# Shaping an antibody against the SUMO ligase pli1

A proline at the start of a short helix marks this site on pli1, an E3 SUMO-protein ligase from Schizosaccharomyces pombe. The binder is an antibody Fv. Every structure and binding effect here is computed, not measured.

Target sequence: YSRPFAPVVHSRIRFRKSPFYDILEQFNAPFVVPACVGTRNTISFSFHVTPPALSKLLNDPKQYRVYLFSTPSETIGFGNCLMEFPTPQMELRINNQVAHANYRRLKGKPGTTNPADITDLVSKYAGPPGNNVVIYYMNSTKSYSVVVCFVKVY

Starting antibody: VH: EVQLVESGGGLVQPGGSLRLSCAASGFTFSDYYIHWVRQAPGKGLEWVAYITPYSGWTRYADSVKGRFTISADTSKNTAYLQMNSLRAEDTAVYYCARWRYRAFDIWGQGTLVTVSS VL: DIQMTQSPSSLSASVGDRVTITCRASQSISSYVAWYQQKPGKAPKLLIYKASSLQSGVPSRFSGSRSGTDFTLTISSLQPEDFATYYCQQYDNLPYTFGQGTKVEIK

The prefixes H: and L: mark the antibody's heavy and light chains, and unprefixed residues belong to the target. Numbering is sequential along each chain.

## Variant 1

Q: What happens when H:Trp99 changes to Met and L:Asn93 to Phe?

A: Predicted affinity decreases sharply, so the starting design remains the current lead. In CDR-H3, H:Trp99 rests against Pro51, while L:Asn93 only grazes Pro52. The variant cannot be placed reliably. Aromatic faces suit proline rings, so losing the tryptophan is a plausible cause, though neither change is tested alone.

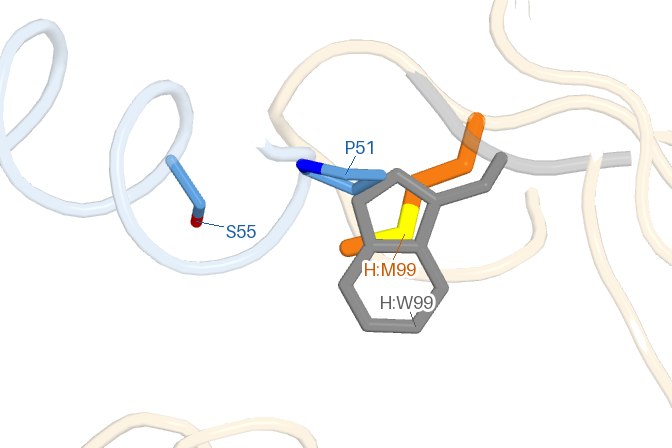
H:Trp99 to Met near Pro51 and Ser55, with the old side chain gray, the new one orange and target residues blue. Dashes in these pictures mark polar contacts in a single prediction; the text goes by what most predictions agree on, which may be fewer bonds.

## Variant 2

Q: How about H:Tyr33 to Ile, H:His35 to Trp and L:Ser30 to Ile?

A: This combination is predicted to bind worse and is dropped. In CDR-H1, H:Tyr33 hydrogen-bonds to the Val49 backbone and touches Thr50, Pro51, Leu54, Gly127 and Pro128. H:His35 also meets Pro51, while L:Ser30 brushes Tyr64. The new geometry is uncertain, but isoleucine lacks tyrosine's ring and hydroxyl, and tryptophan may crowd Pro51.

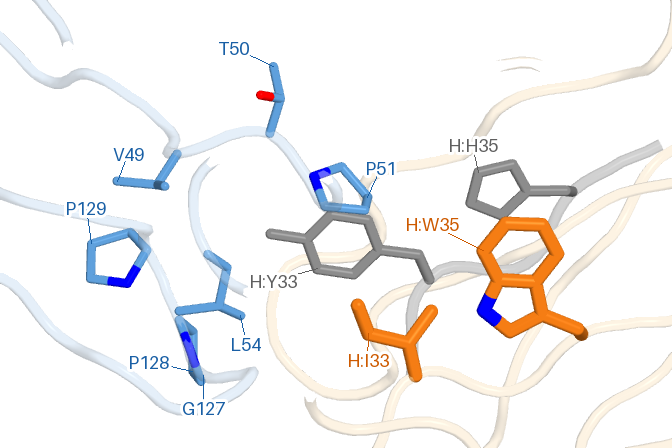
H:Tyr33 to Ile and H:His35 to Trp, with Val49, Pro51, Leu54 and Pro128.

## Variant 3

Q: In CDR-H2, what follows from H:Thr52 to Ile and H:Trp57 to Tyr?

A: The predicted effect is strongly negative, and the current lead stands. H:Thr52 lies against Pro128, and H:Trp57 covers Ser46, Phe47 and His48. No dependable bound arrangement emerges for the variant, so crowding by the larger isoleucine is only a guess.

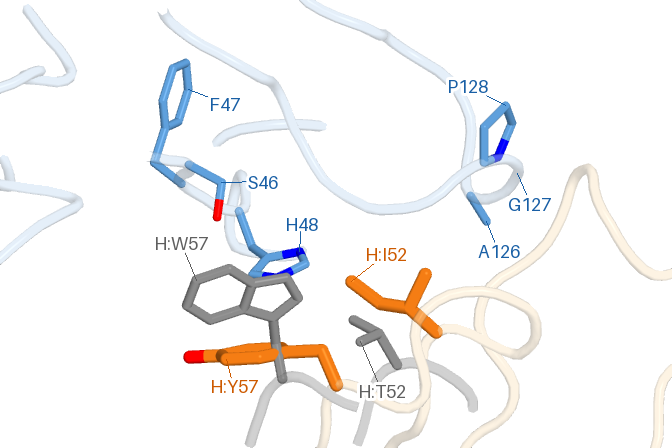
H:Thr52 to Ile and H:Trp57 to Tyr, with Phe47, His48 and Pro128.

## Variant 4

Q: What if H:Trp57 to Tyr comes with H:Arg100 to Ser and H:Arg102 to Asn?

A: Predicted affinity increases, making this the current lead. H:Tyr57 keeps Phe47 and His48 but releases Ser46, and H:Ser100 gives up the contact with Ala126. H:Asn102 hydrogen-bonds to Asn59, whereas the arginine only skimmed Ser55. H:Tyr54 also gains contact with Pro129. No single change can take the credit, but the tolerated tyrosine casts suspicion on H:Ile52 in variant 3.

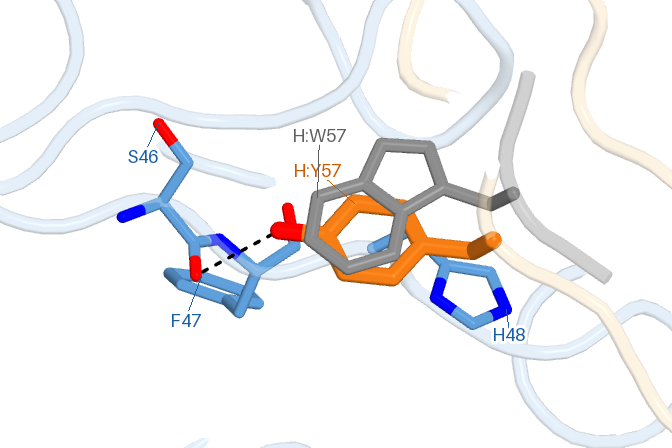
H:Trp57 to Tyr beside Ser46, Phe47 and His48.

## Variant 5

Q: Within CDR-H3, what do H:Ser100 to Leu and H:Asn102 to Arg do?

A: Predicted binding stays about the same, and neither is kept. Leucine reaches Tyr125, where serine had no steady partner, while arginine loses the hydrogen bond to Asn59. These effects may cancel, or both may be minor.

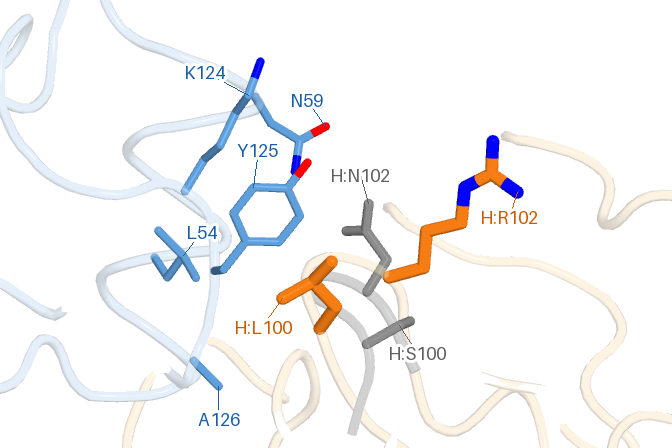
H:Ser100 to Leu and H:Asn102 to Arg, with Asn59 and Tyr125.

## Variant 6

Q: How does the design fare with H:Arg59 to Gln and L:Leu94 to Ile?

A: The pair is predicted to impair binding and is discarded. Neutral glutamine loses the salt bridge to Glu25 and scarcely reaches Thr50, while isoleucine preserves leucine's contact with Pro52. Elsewhere, H:Tyr54 leaves Pro129, although hydrogen bonds to Gly127 and His48 appear. The missing charge pair is the likeliest explanation.

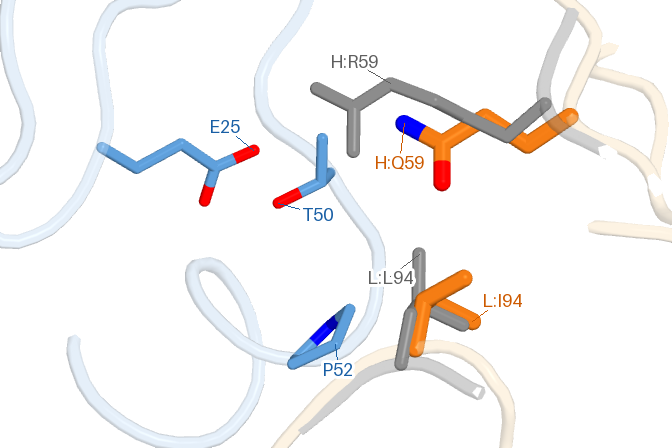
H:Arg59 to Gln and L:Leu94 to Ile, with Glu25, Thr50 and Pro52.

## Variant 7

Q: What comes of H:Ile34 to Met in CDR-H1?

A: Predicted affinity is essentially unchanged, so isoleucine stays. Neither side chain steadily contacts the target, probably because this position faces into the antibody.

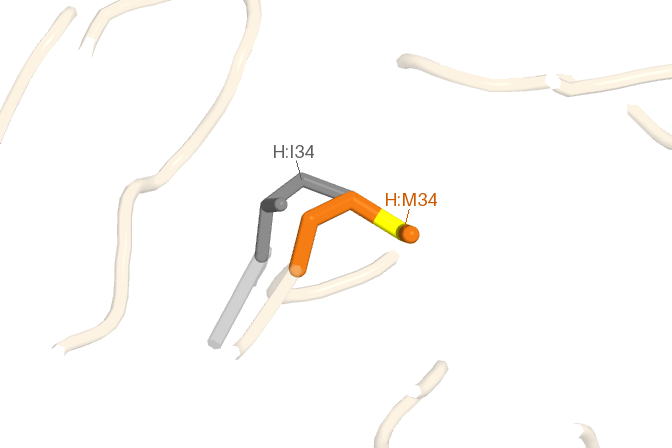
H:Ile34 to Met, with no target residue close enough to draw.

## Variant 8

Q: In CDR-L3, what about L:Asn93 to Asp and L:Tyr96 to Phe?

A: The variant is predicted to bind better and becomes the current lead. Aspartate, like asparagine, only grazes Pro52. Phenylalanine touches both Pro51 and Pro52, where tyrosine met just Pro52. A nonpolar ring may suit these prolines, but the added charge could also contribute.

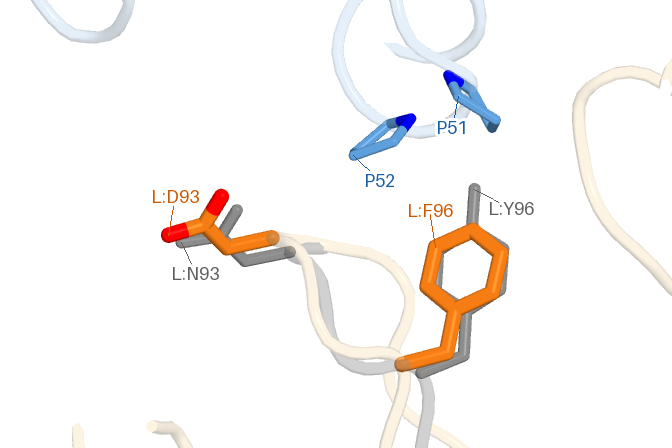
L:Asn93 to Asp and L:Tyr96 to Phe beside Pro51 and Pro52.

## Variant 9

Q: What does L:Ser30 to Asn do in CDR-L1?

A: The predicted effect is neutral, and the current lead is retained. Serine has no steady contact, and asparagine merely brushes Gln63 and Tyr64. The heavy chain gains hydrogen bonds to the Ala126 and Gly127 backbone, without evident benefit.

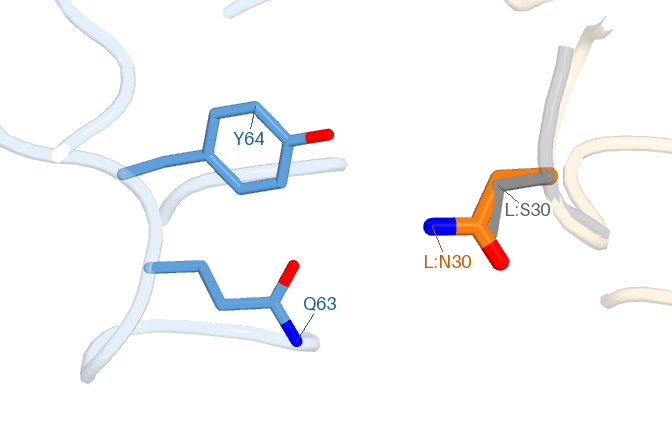
L:Ser30 to Asn near Gln63 and Tyr64.

## Variant 10

Q: Suppose L:Ser28 changes to Asp, L:Ser31 to Asn and L:Phe96 to Tyr?

A: Predicted affinity holds about level, and none is carried forward. Both CDR-L1 positions remain without steady target contact. Tyrosine now touches both prolines, as phenylalanine does, while nearby contacts reshuffle. This weakens the idea that removing the hydroxyl alone explains variant 8.

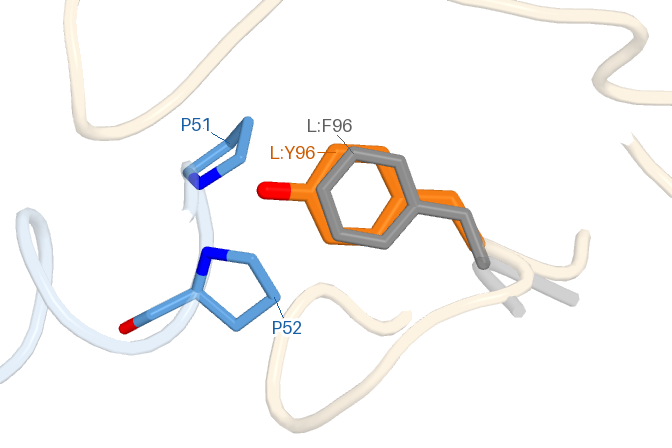
L:Phe96 to Tyr beside Pro51 and Pro52.

## Variant 11

Q: What is the effect of H:Ser100 to Asn?

A: The variant is predicted to bind about equally well, so serine stays. Neither residue holds on to the target. H:Tyr33 gains a hydrogen bond to the Gly127 backbone and H:His35 meets Pro51, apparently to little effect.

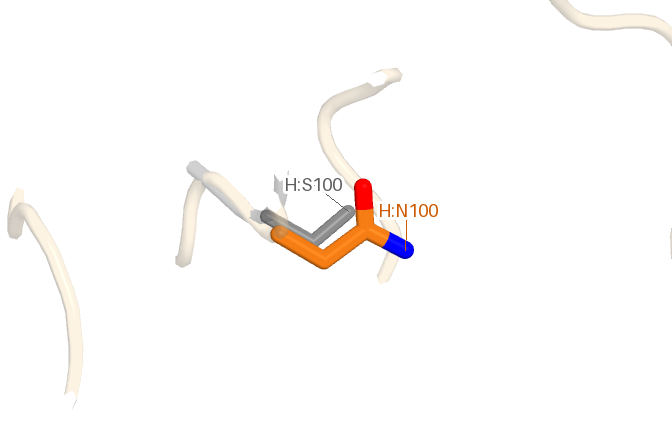
H:Ser100 to Asn, with no target residue near enough to show.

## Variant 12

Q: What results from H:Ser55 to Thr, L:Ser28 to Asp and L:Lys50 to Arg?

A: Together they are predicted to improve binding, and all enter the current lead. In CDR-L2, arginine keeps lysine's contact with Asn59 and adds a hydrogen bond to it. H:Thr55 trades contact with Pro129 for a light touch on His48, and L:Asp28 finds no steady partner. Meanwhile H:Thr52 meets His48 and Ala126, H:Tyr101 hydrogen-bonds to the Ala126 backbone, and H:Trp99 leaves Pro51. The gain could reflect arginine's bond or this wider resettling.

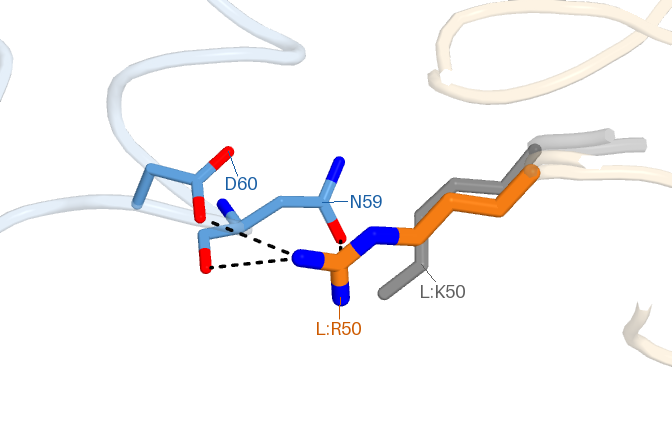
L:Lys50 to Arg beside Asn59 and Asp60.

## Variant 13

Q: On this background, how does L:Ser30 to Asn fare?

A: Predicted binding hardly moves, and serine remains. Unlike serine, asparagine skims Asp60, Gln63 and Tyr64, probably too lightly to matter. Elsewhere, H:Asp31 gains a hydrogen bond to Tyr125, while H:Thr52 leaves Ala126 and L:Tyr32 leaves Ser55.

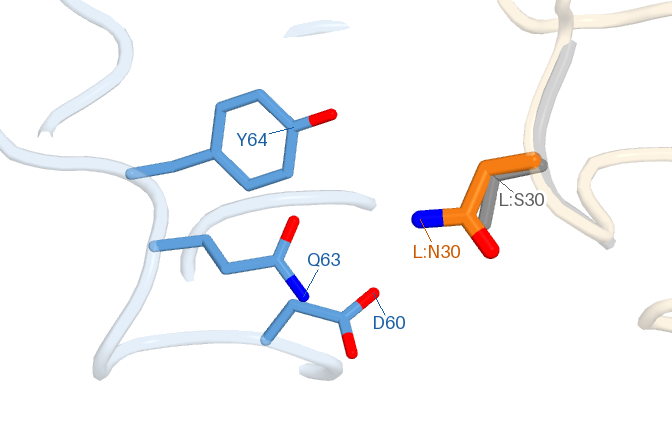
L:Ser30 to Asn near Asp60, Gln63 and Tyr64.

## Variant 14

Q: What happens with L:Arg50 to Lys alone?

A: Predicted affinity is much the same, so the current lead keeps arginine. Lysine still touches Asn59 but exchanges that hydrogen bond for a salt bridge with Asp60. Either basic residue seems to serve, which suggests that arginine alone does not explain variant 12.

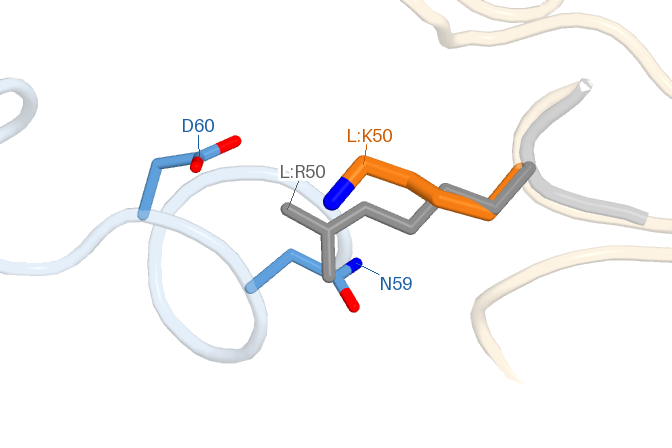
L:Arg50 to Lys beside Asn59 and Asp60.

## The resulting design

Variant 12 is the best overall, combining the changes from variants 4, 8 and 12. It is predicted to bind far better than the start, with moderate confidence in its modelled interface.

Final antibody: VH: EVQLVESGGGLVQPGGSLRLSCAASGFTFSDYYIHWVRQAPGKGLEWVAYITPYTGYTRYADSVKGRFTISADTSKNTAYLQMNSLRAEDTAVYYCARWSYNAFDIWGQGTLVTVSS VL: DIQMTQSPSSLSASVGDRVTITCRASQDISSYVAWYQQKPGKAPKLLIYRASSLQSGVPSRFSGSRSGTDFTLTISSLQPEDFATYYCQQYDDLPFTFGQGTKVEIK

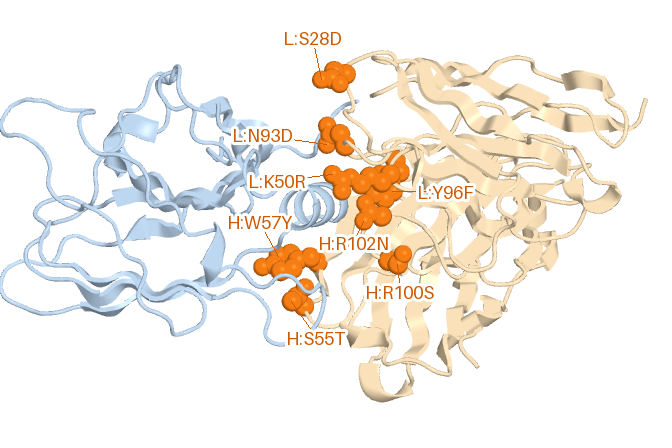
The final complex, with the target pale blue, the antibody pale orange and side chains that differ from the start as orange spheres.

## What this target wants

The predictions favor aromatic and nonpolar side chains around Pro51 and Pro52, supplied by H:Tyr33, H:Tyr50, L:Leu94 and either Phe or Tyr at L:96. H:Tyr33 and H:Tyr50 also hydrogen-bond to the Val49 backbone and His48 respectively, with H:Thr52 and H:Tyr57 flanking His48. H:Tyr101 covers Leu54 and Leu58.

Around this core, they favor complementary polar groups: H:Arg59 for Glu25, L:Asp92 for Lys56, L:Tyr32 for Asp60, and Arg or Lys at L:50 near Asn59. The changes tested singly at H:34, H:100 and L:30 make little predicted difference.

They argue against removing the rings at H:33 and H:99, adding bulk at H:35 and H:52, or neutralizing H:59, although each warning rests on changes made in combination.